# Reading a minibinder interface on CzcD

The starting design is a 92-residue minibinder that lays its third and fourth helices against a largely helical face of the cobalt-zinc-cadmium resistance protein CzcD from Luteococcus.

Target sequence: MTTELPLANQSGGCGCGHEHEIEVPTLVAGQIPHAVRHGAIIGALGQLPSGGRMDLVAPHVPTPLLDQIEQLFPGVYSTQVIDPTPQAYRIRFTKA

Starting binder: MTKREVIEMMIAAAERLIAEIGEGSPSGRAMRRALDEMRRIRDSPEINLGLAVGALVEAFMEMSDEDRERARALFRDALRAYLRYQAENPNN

Co-folded model of the target and the binder:
Amino acid sequence: MTTELPLANQSGGCGCGHEHEIEVPTLVAGQIPHAVRHGAIIGALGQLPSGGRMDLVAPHVPTPLLDQIEQLFPGVYSTQVIDPTPQAYRIRFTKA
Amino acid sequence: MTKREVIEMMIAAAERLIAEIGEGSPSGRAMRRALDEMRRIRDSPEINLGLAVGALVEAFMEMSDEDRERARALFRDALRAYLRYQAENPNN
Repeated sequence: MTTELPLANQSGGCGCGHEHEIEVPTLVAGQIPHAVRHGAIIGALGQLPSGGRMDLVAPHVPTPLLDQIEQLFPGVYSTQVIDPTPQAYRIRFTKA
Repeated sequence: MTKREVIEMMIAAAERLIAEIGEGSPSGRAMRRALDEMRRIRDSPEINLGLAVGALVEAFMEMSDEDRERARALFRDALRAYLRYQAENPNN
């Protein structure tokens, strides 16, 4: 069983930085063991500062999870699906 | 407020919900599983509040809309305490 929580990893270090493009911490759902997946996602969201962002990469939009997060923490997180393709979704959370 | 105090509030809310709806329904059985997991987390060497909230989310996905609405009311204070704890104790 492999568990990776690469919260601080930044993707590709392109040196062309422009304006304040800050790399967003990214979790890949498929790399988190099923038994702890929701807890790991929730824990990472809880550690975000106000205005902080985190991405979740998944093969499908996890609508049931997103619905429960909004019901449990109304108004705390907003979500945006970035790059919605049939093969992969990147869900960006922003903490209010 | 400490991690222990936060998870004890979560446990109390779960116990209250189970007392109200019983364990004869899918909702009650789901909350029982969350309660057992929360107690295990509380008794671990290092309390992980994110895992406790994750257990609650798992239960909510299996519960009826009516029981979820009641659960939201009962867990409101515990979840506010969780958010306050996280804001006051970022990544120590």

Helix 3 reaches the target's His38, Gly39 and Ile42, along with Pro64, Leu65, Gln68, Leu72 and Phe73. Helix 4 meets the target's Gly46, Gln71, Leu72 and Phe73. All structures and effects here come from computational prediction, and real binding may differ.

Every substitution is made in the binder, and each trial is compared with the parent, the best design up to that point.

## Trial 1: R68Q, L83H, N91H

The binder's Leu83 rests on the target's Phe73. Its Arg68 grazes the target's Gln68 and Gln71, and its Asn91 grazes Gln47. The predicted outcome of these substitutions is a less stable complex.

The binder's new Gln68 hydrogen-bonds to the target's Gln68, and its Gln86 gains a bond to the Gly46 backbone. His91 still only brushes Gln47, while His83 trades Phe73 for Val76. Losing the leucine contact may outweigh the new bonds, though it is not tested separately here.

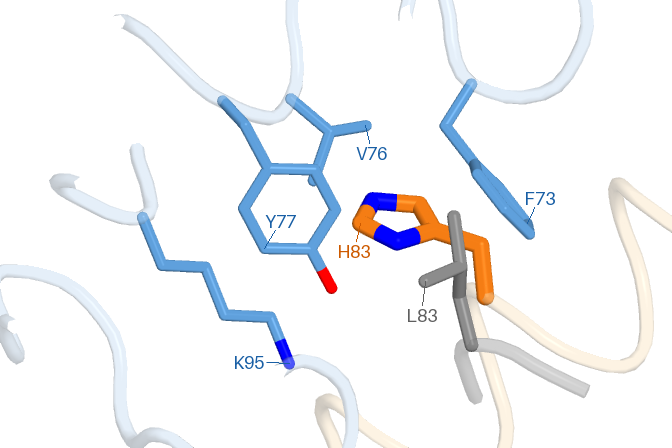
L83H near the target's Phe73 and Val76, with the old side chain gray, the new one orange and target residues blue. The close-ups each come from a single predicted structure, whose polar contacts are dashed; the text goes by what most predictions agree on, which may be fewer bonds.

## Trial 2: E58K

The binder's Glu58 lies against the target's His38 and hydrogen-bonds to it. If E58K is applied, predicted binding falls sharply.

The binder can no longer be placed reliably. Lysine reverses the charge and cannot accept a hydrogen bond, which suggests that His38 favors an acidic partner.

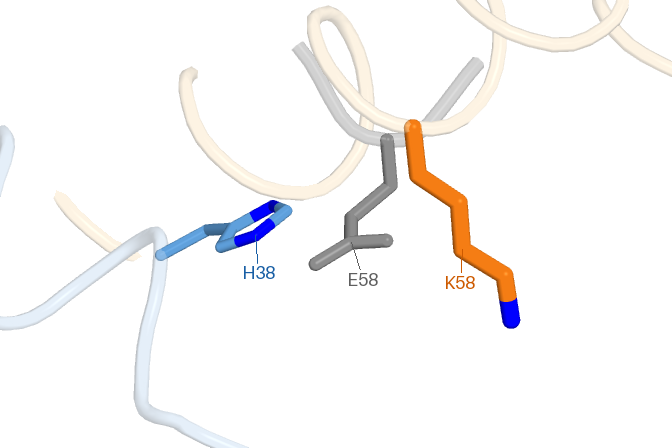
E58K beside the target's His38.

## Trial 3: V53I, Y82S, N91K

The binder's Val53 touches the target's Ile42 and Phe73, Tyr82 also meets Phe73, and Asn91 skims Gln47. The variant's predicted grip loosens greatly.

No dependable pose emerges. Serine removes an aromatic ring and isoleucine adds bulk, so either a cavity or crowding could be responsible.

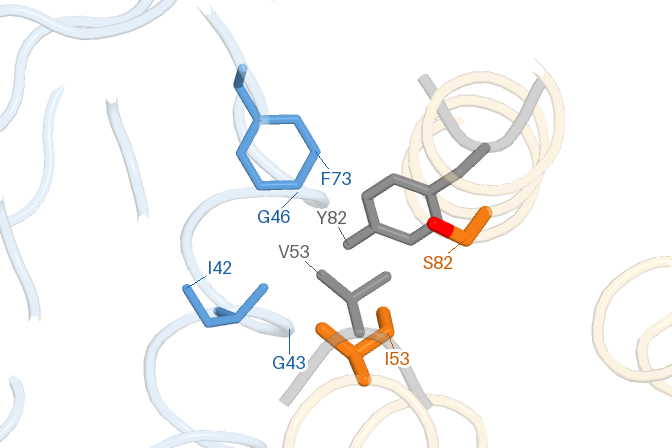
V53I and Y82S near the target's Ile42 and Phe73.

## Trial 4: L51S, G54S, N91L

The binder's Leu51 covers the target's Gly39. Gly54 lightly touches His38, Gly39 and Ile42, and Asn91 brushes Gln47. This variant is predicted to be far less able to bind.

Its position on the target is uncertain. The serines may strip nonpolar cover from Gly39 and obstruct the close approach that Gly54 allows, but their effects cannot be separated.

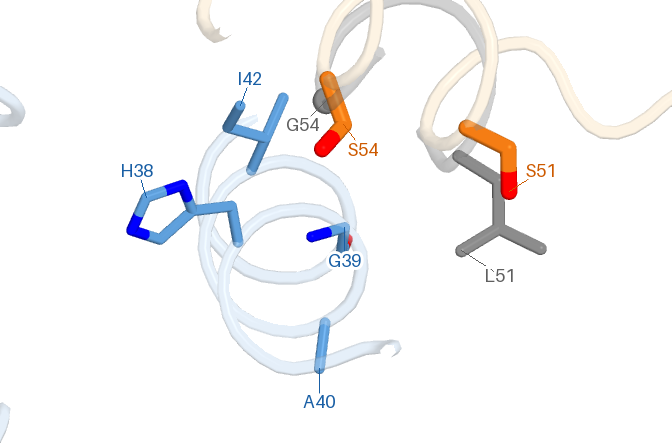
G54S and L51S near the target's His38, Gly39 and Ile42.

## Trial 5: R68K, L79K, Y82E

The binder's Leu79 lies on the target's Leu72 and Phe73, Tyr82 adjoins Phe73, and Arg68 has only glancing contacts with Gln68 and Gln71. In the prediction, this looks like a much worse binder than the parent.

No clear binding arrangement remains. Two charges now face a nonpolar patch, where shedding their water is probably costly.

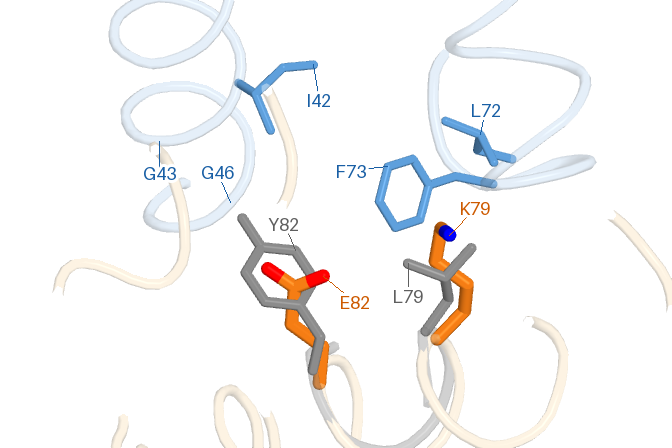
Y82E and L79K near the target's Leu72 and Phe73, with the variant overlaid on the parent's pose.

## Trial 6: V53T

The binder's Val53 sits against the target's Ile42 and Phe73. With V53T present, the binder's hold is expected to loosen.

Thr53 keeps both contacts, although the binder's Met61 loses the target's Leu65. Threonine has nearly the shape of valine but replaces a methyl with a hydroxyl, so the likely cost is polarity between hydrophobic neighbors.

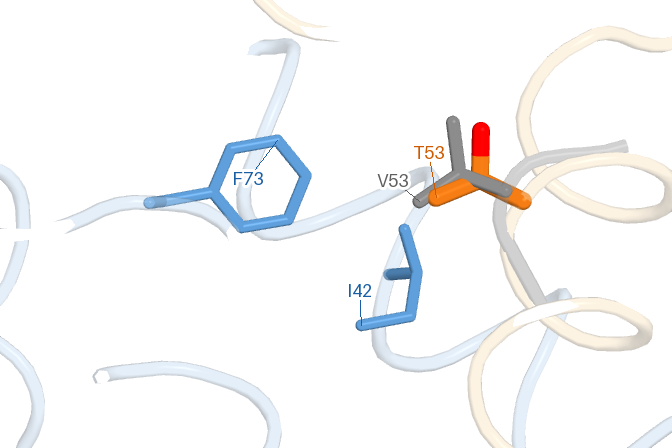
V53T beside the target's Ile42 and Phe73.

## Trial 7: F60Y, R68E, N91I

The binder's Phe60 leans on the target's Gln68 and Leu72. Arg68 skims Gln68 and Gln71, and Asn91 skims Gln47. The computed outcome is a strongly destabilized complex.

The prediction settles on no trustworthy pose. An added hydroxyl near the target's Leu72 and the binder's charge reversal are both plausible causes.

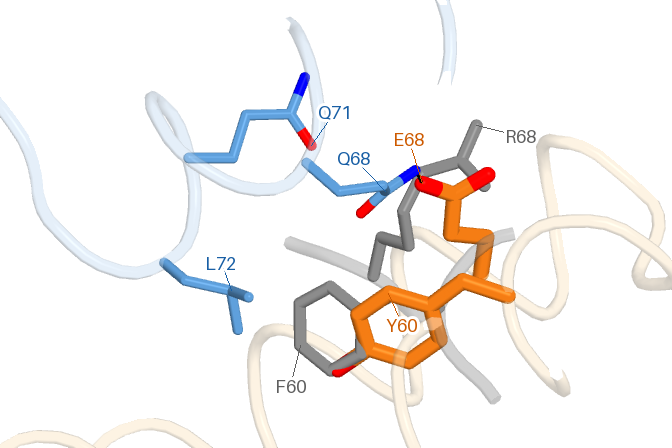
F60Y and R68E near the target's Gln68, Gln71 and Leu72.

## Trial 8: Y82F

The binder's Tyr82 contacts the target's Phe73. If Y82F is applied, predicted binding goes up, and this variant becomes the parent.

Phe82 reaches Ile42 and Gly46 as well as Phe73. The binder's Val57 and Met61 pick up the target's Gln68, and its Gln86 hydrogen-bonds to the Gly43 backbone. Removing the hydroxyl probably lets the ring settle further into a nonpolar site.

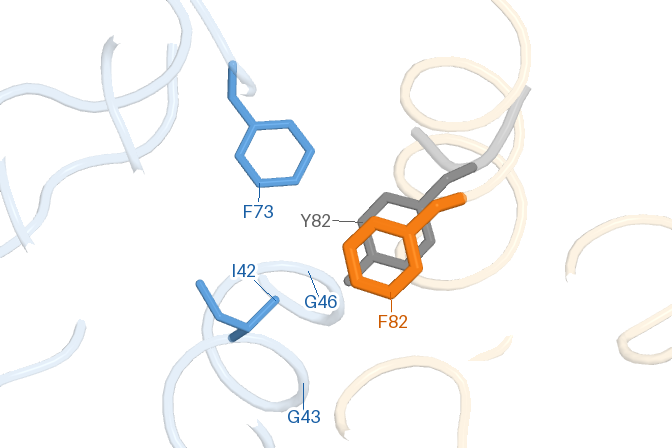
Y82F among the target's Ile42, Gly43, Gly46 and Phe73.

## Trial 9: R72K, L79I, N91G

The binder's Arg72 rests against the target's Gln71, Leu79 covers Leu72 and Phe73, and Asn91 grazes Gln47. The modelled grip loosens severely.

The binder has no well-defined placement. R72K preserves charge and L79I preserves hydrophobicity, so shape may matter at these sites, but the contacts do not identify a cause.

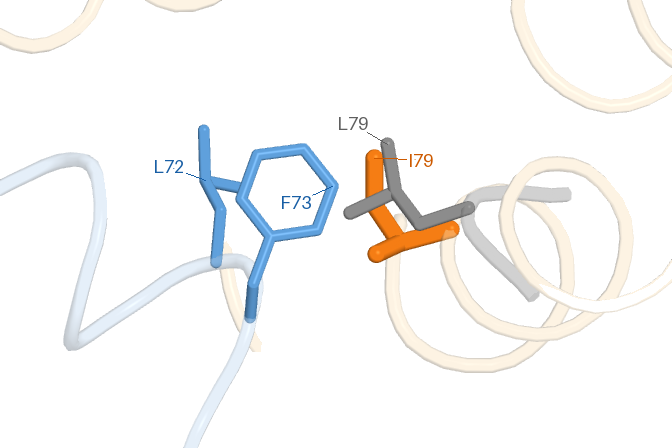
L79I beside the target's Leu72 and Phe73.

## Trial 10: E58M, F60A, R72H

The binder's Glu58 hydrogen-bonds to the target's His38, Phe60 meets Gln68 and Leu72, and Arg72 meets Gln71. These substitutions are predicted to leave the binder much less able to bind.

A reliable pose is lacking. Losing the acid and most of the side chain at position 60 could each contribute, as could the shorter reach of histidine.

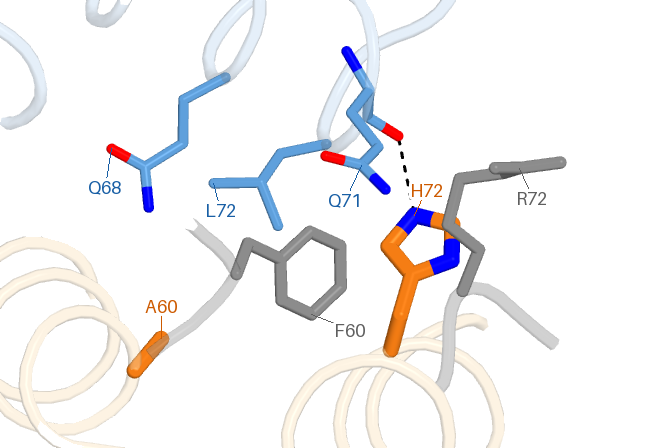
R72H and F60A near the target's Gln68, Gln71 and Leu72.

## Trial 11: F60L

The binder's Phe60 lies across the target's Gln68 and Leu72. In the prediction, the F60L variant looks like a better binder than the parent, and it is carried forward.

Leu60 keeps both partners, while the binder's Val53 loses Phe73. The contacts do not explain the gain, although a smaller nonpolar side chain may fit more comfortably.

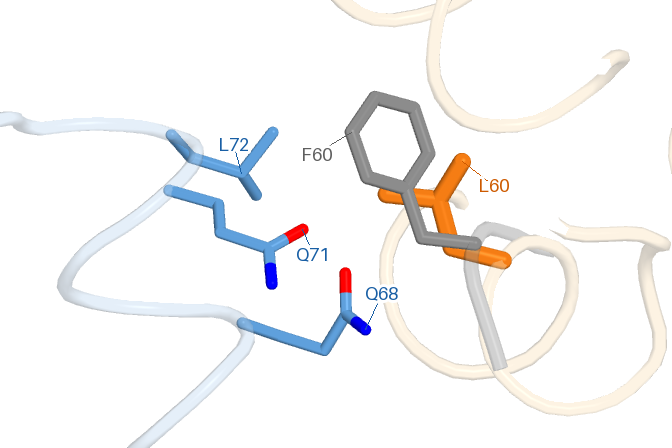
F60L near the target's Gln68 and Leu72.

## Trial 12: E58D, M61F, R84D

The binder's Glu58 touches and hydrogen-bonds to the target's His38. Met61 contacts His38, Pro64, Leu65 and Gln68, while Arg84 has no persistent partner on the target. With these substitutions present, the hold is expected to tighten, and all three enter the parent.

Asp58 retains the hydrogen bond, Phe61 keeps all of methionine's partners except Leu65, and Asp84 still makes no lasting contact. The binder's Val57 shifts from the target's Gln68 to His38. A shorter acid and a rigid ring may suit the surface around His38, but no single substitution can take the credit.

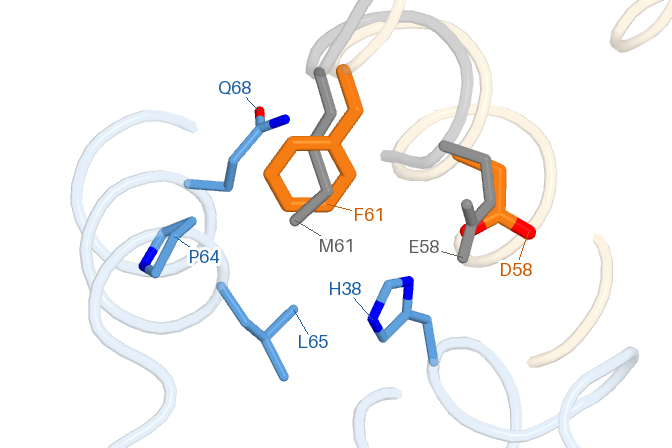
M61F and E58D near the target's His38, Pro64 and Gln68.

## Trial 13: F61W

The binder's Phe61 sits against the target's His38, Pro64 and Gln68. The predicted outcome of F61W is a less stable complex.

Trp61 keeps those partners and adds Leu65, and the binder's Ala87 gains a backbone-to-backbone hydrogen bond with the target's Gly46. These contacts do not account for the decline; the larger ring may strain the fit.

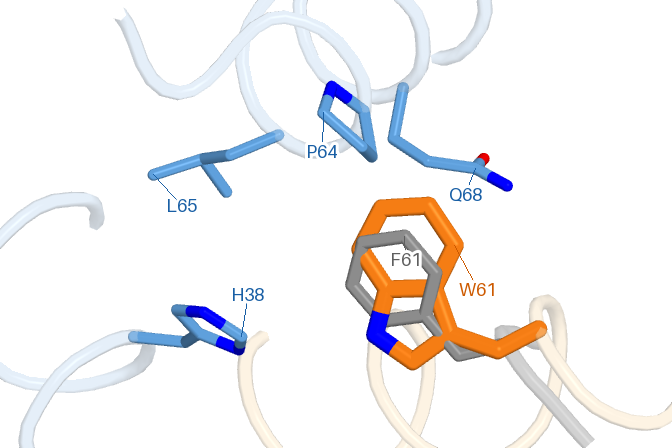
F61W among the target's His38, Pro64, Leu65 and Gln68.

## Trial 14: L51G, F82M, P90S

The binder's Leu51 now covers the target's Val36 and Gly39. Phe82 contacts Ile42, Gly46 and Phe73, and Pro90 brushes Gln47. If these substitutions are applied, computed binding drops steeply.

The binder's placement becomes unreliable. Glycine removes the leucine contacts and can weaken a helix, while methionine lacks a flat ring; either could contribute.

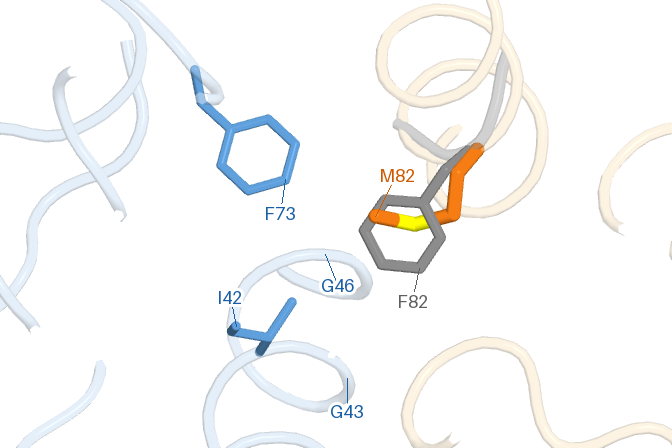
F82M near the target's Ile42, Gly46 and Phe73, with the variant superposed on the parent's pose.

## Trial 15: L83K

The binder's Leu83 rests on the target's Phe73 and Val76. The predicted grip of the L83K variant loosens drastically.

No convincing pose survives. The charge probably suits this hydrophobic patch poorly, and the target's nearby Lys95 may repel it. A preference for nonpolar side chains also fits the histidine variant in trial 1.

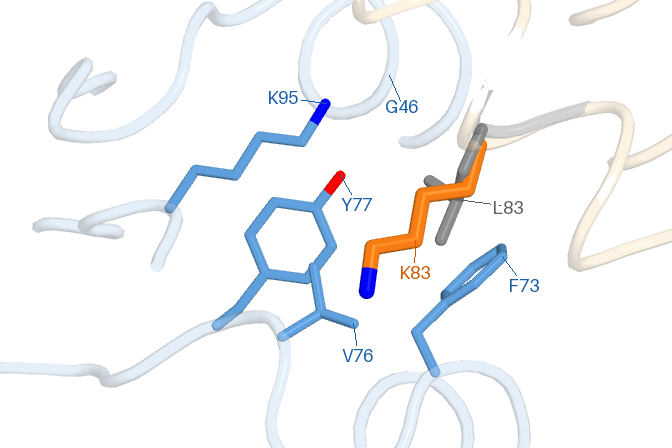
L83K near the target's Phe73, Val76 and Lys95, with the variant laid over the parent's pose.

## Trial 16: G50T, F82S, Q86T

The binder's Gly50 skims the target's Gly39 and Gly43, and Phe82 meets Ile42, Gly46 and Phe73. Gln86 touches Gly46 and Gln47 and hydrogen-bonds to the Gly43 backbone. This variant is predicted to be far less able to bind.

Thr50 contacts both glycines, and the binder's Pro90 gains a backbone hydrogen bond to Gln47. However, Ser82 has no stable contact, Thr86 keeps Gly46 and Gln47 but loses the Gly43 bond, and Leu51 leaves Gly39. Together, these losses probably outweigh the gains.

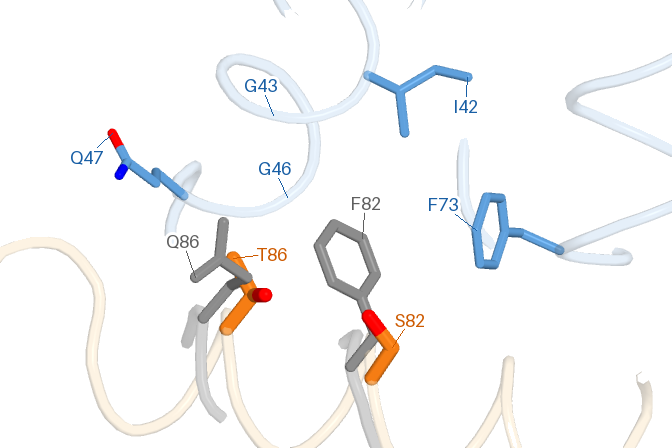
Q86T and F82S near the target's Ile42, Gly43, Gly46 and Phe73.

## What this target asks of a binder

The best design comes from trial 12 and carries E58D, F60L, M61F, Y82F and R84D. Its interface is modelled with confidence, and it is predicted to bind far better than the starting design.

Final binder: MTKREVIEMMIAAAERLIAEIGEGSPSGRAMRRALDEMRRIRDSPEINLGLAVGALVDALFEMSDEDRERARALFRDALRAFLDYQAENPNN

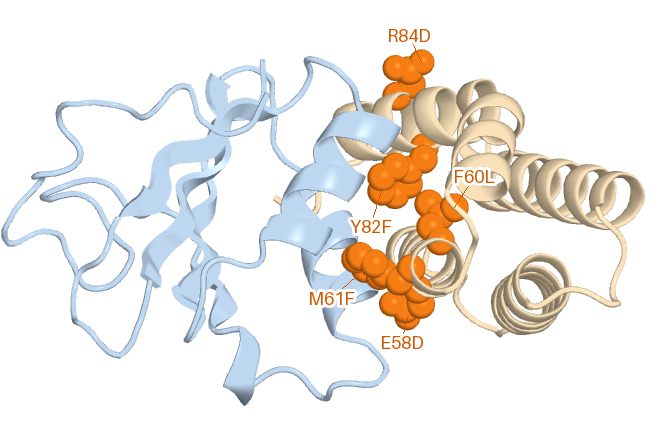
The final complex, with the target pale blue, the binder pale orange and side chains that differ from the start as orange spheres.

The predictions favor nonpolar cover for the target's Ile42, Leu72, Phe73 and Val76, supplied by the binder's Val53, Leu60, Leu79, Phe82 and Leu83. Single substitutions support valine over threonine at 53, leucine over phenylalanine at 60, phenylalanine over tyrosine at 82 and leucine over lysine at 83.

At the target's His38, they favor an acid at binder position 58, with phenylalanine rather than tryptophan alongside at 61. The binder's Leu51, Val57, Arg72 and Gln86 complete the interface, with Gln86 bonding to the target's Gly43 backbone, although none is tested alone.

The predictions argue against lysine opposite His38, hydroxyls or charges on the hydrophobic patch, and probably against cutting its large side chains down to small ones. They favor a well-matched shape and polarity over simply adding contacts.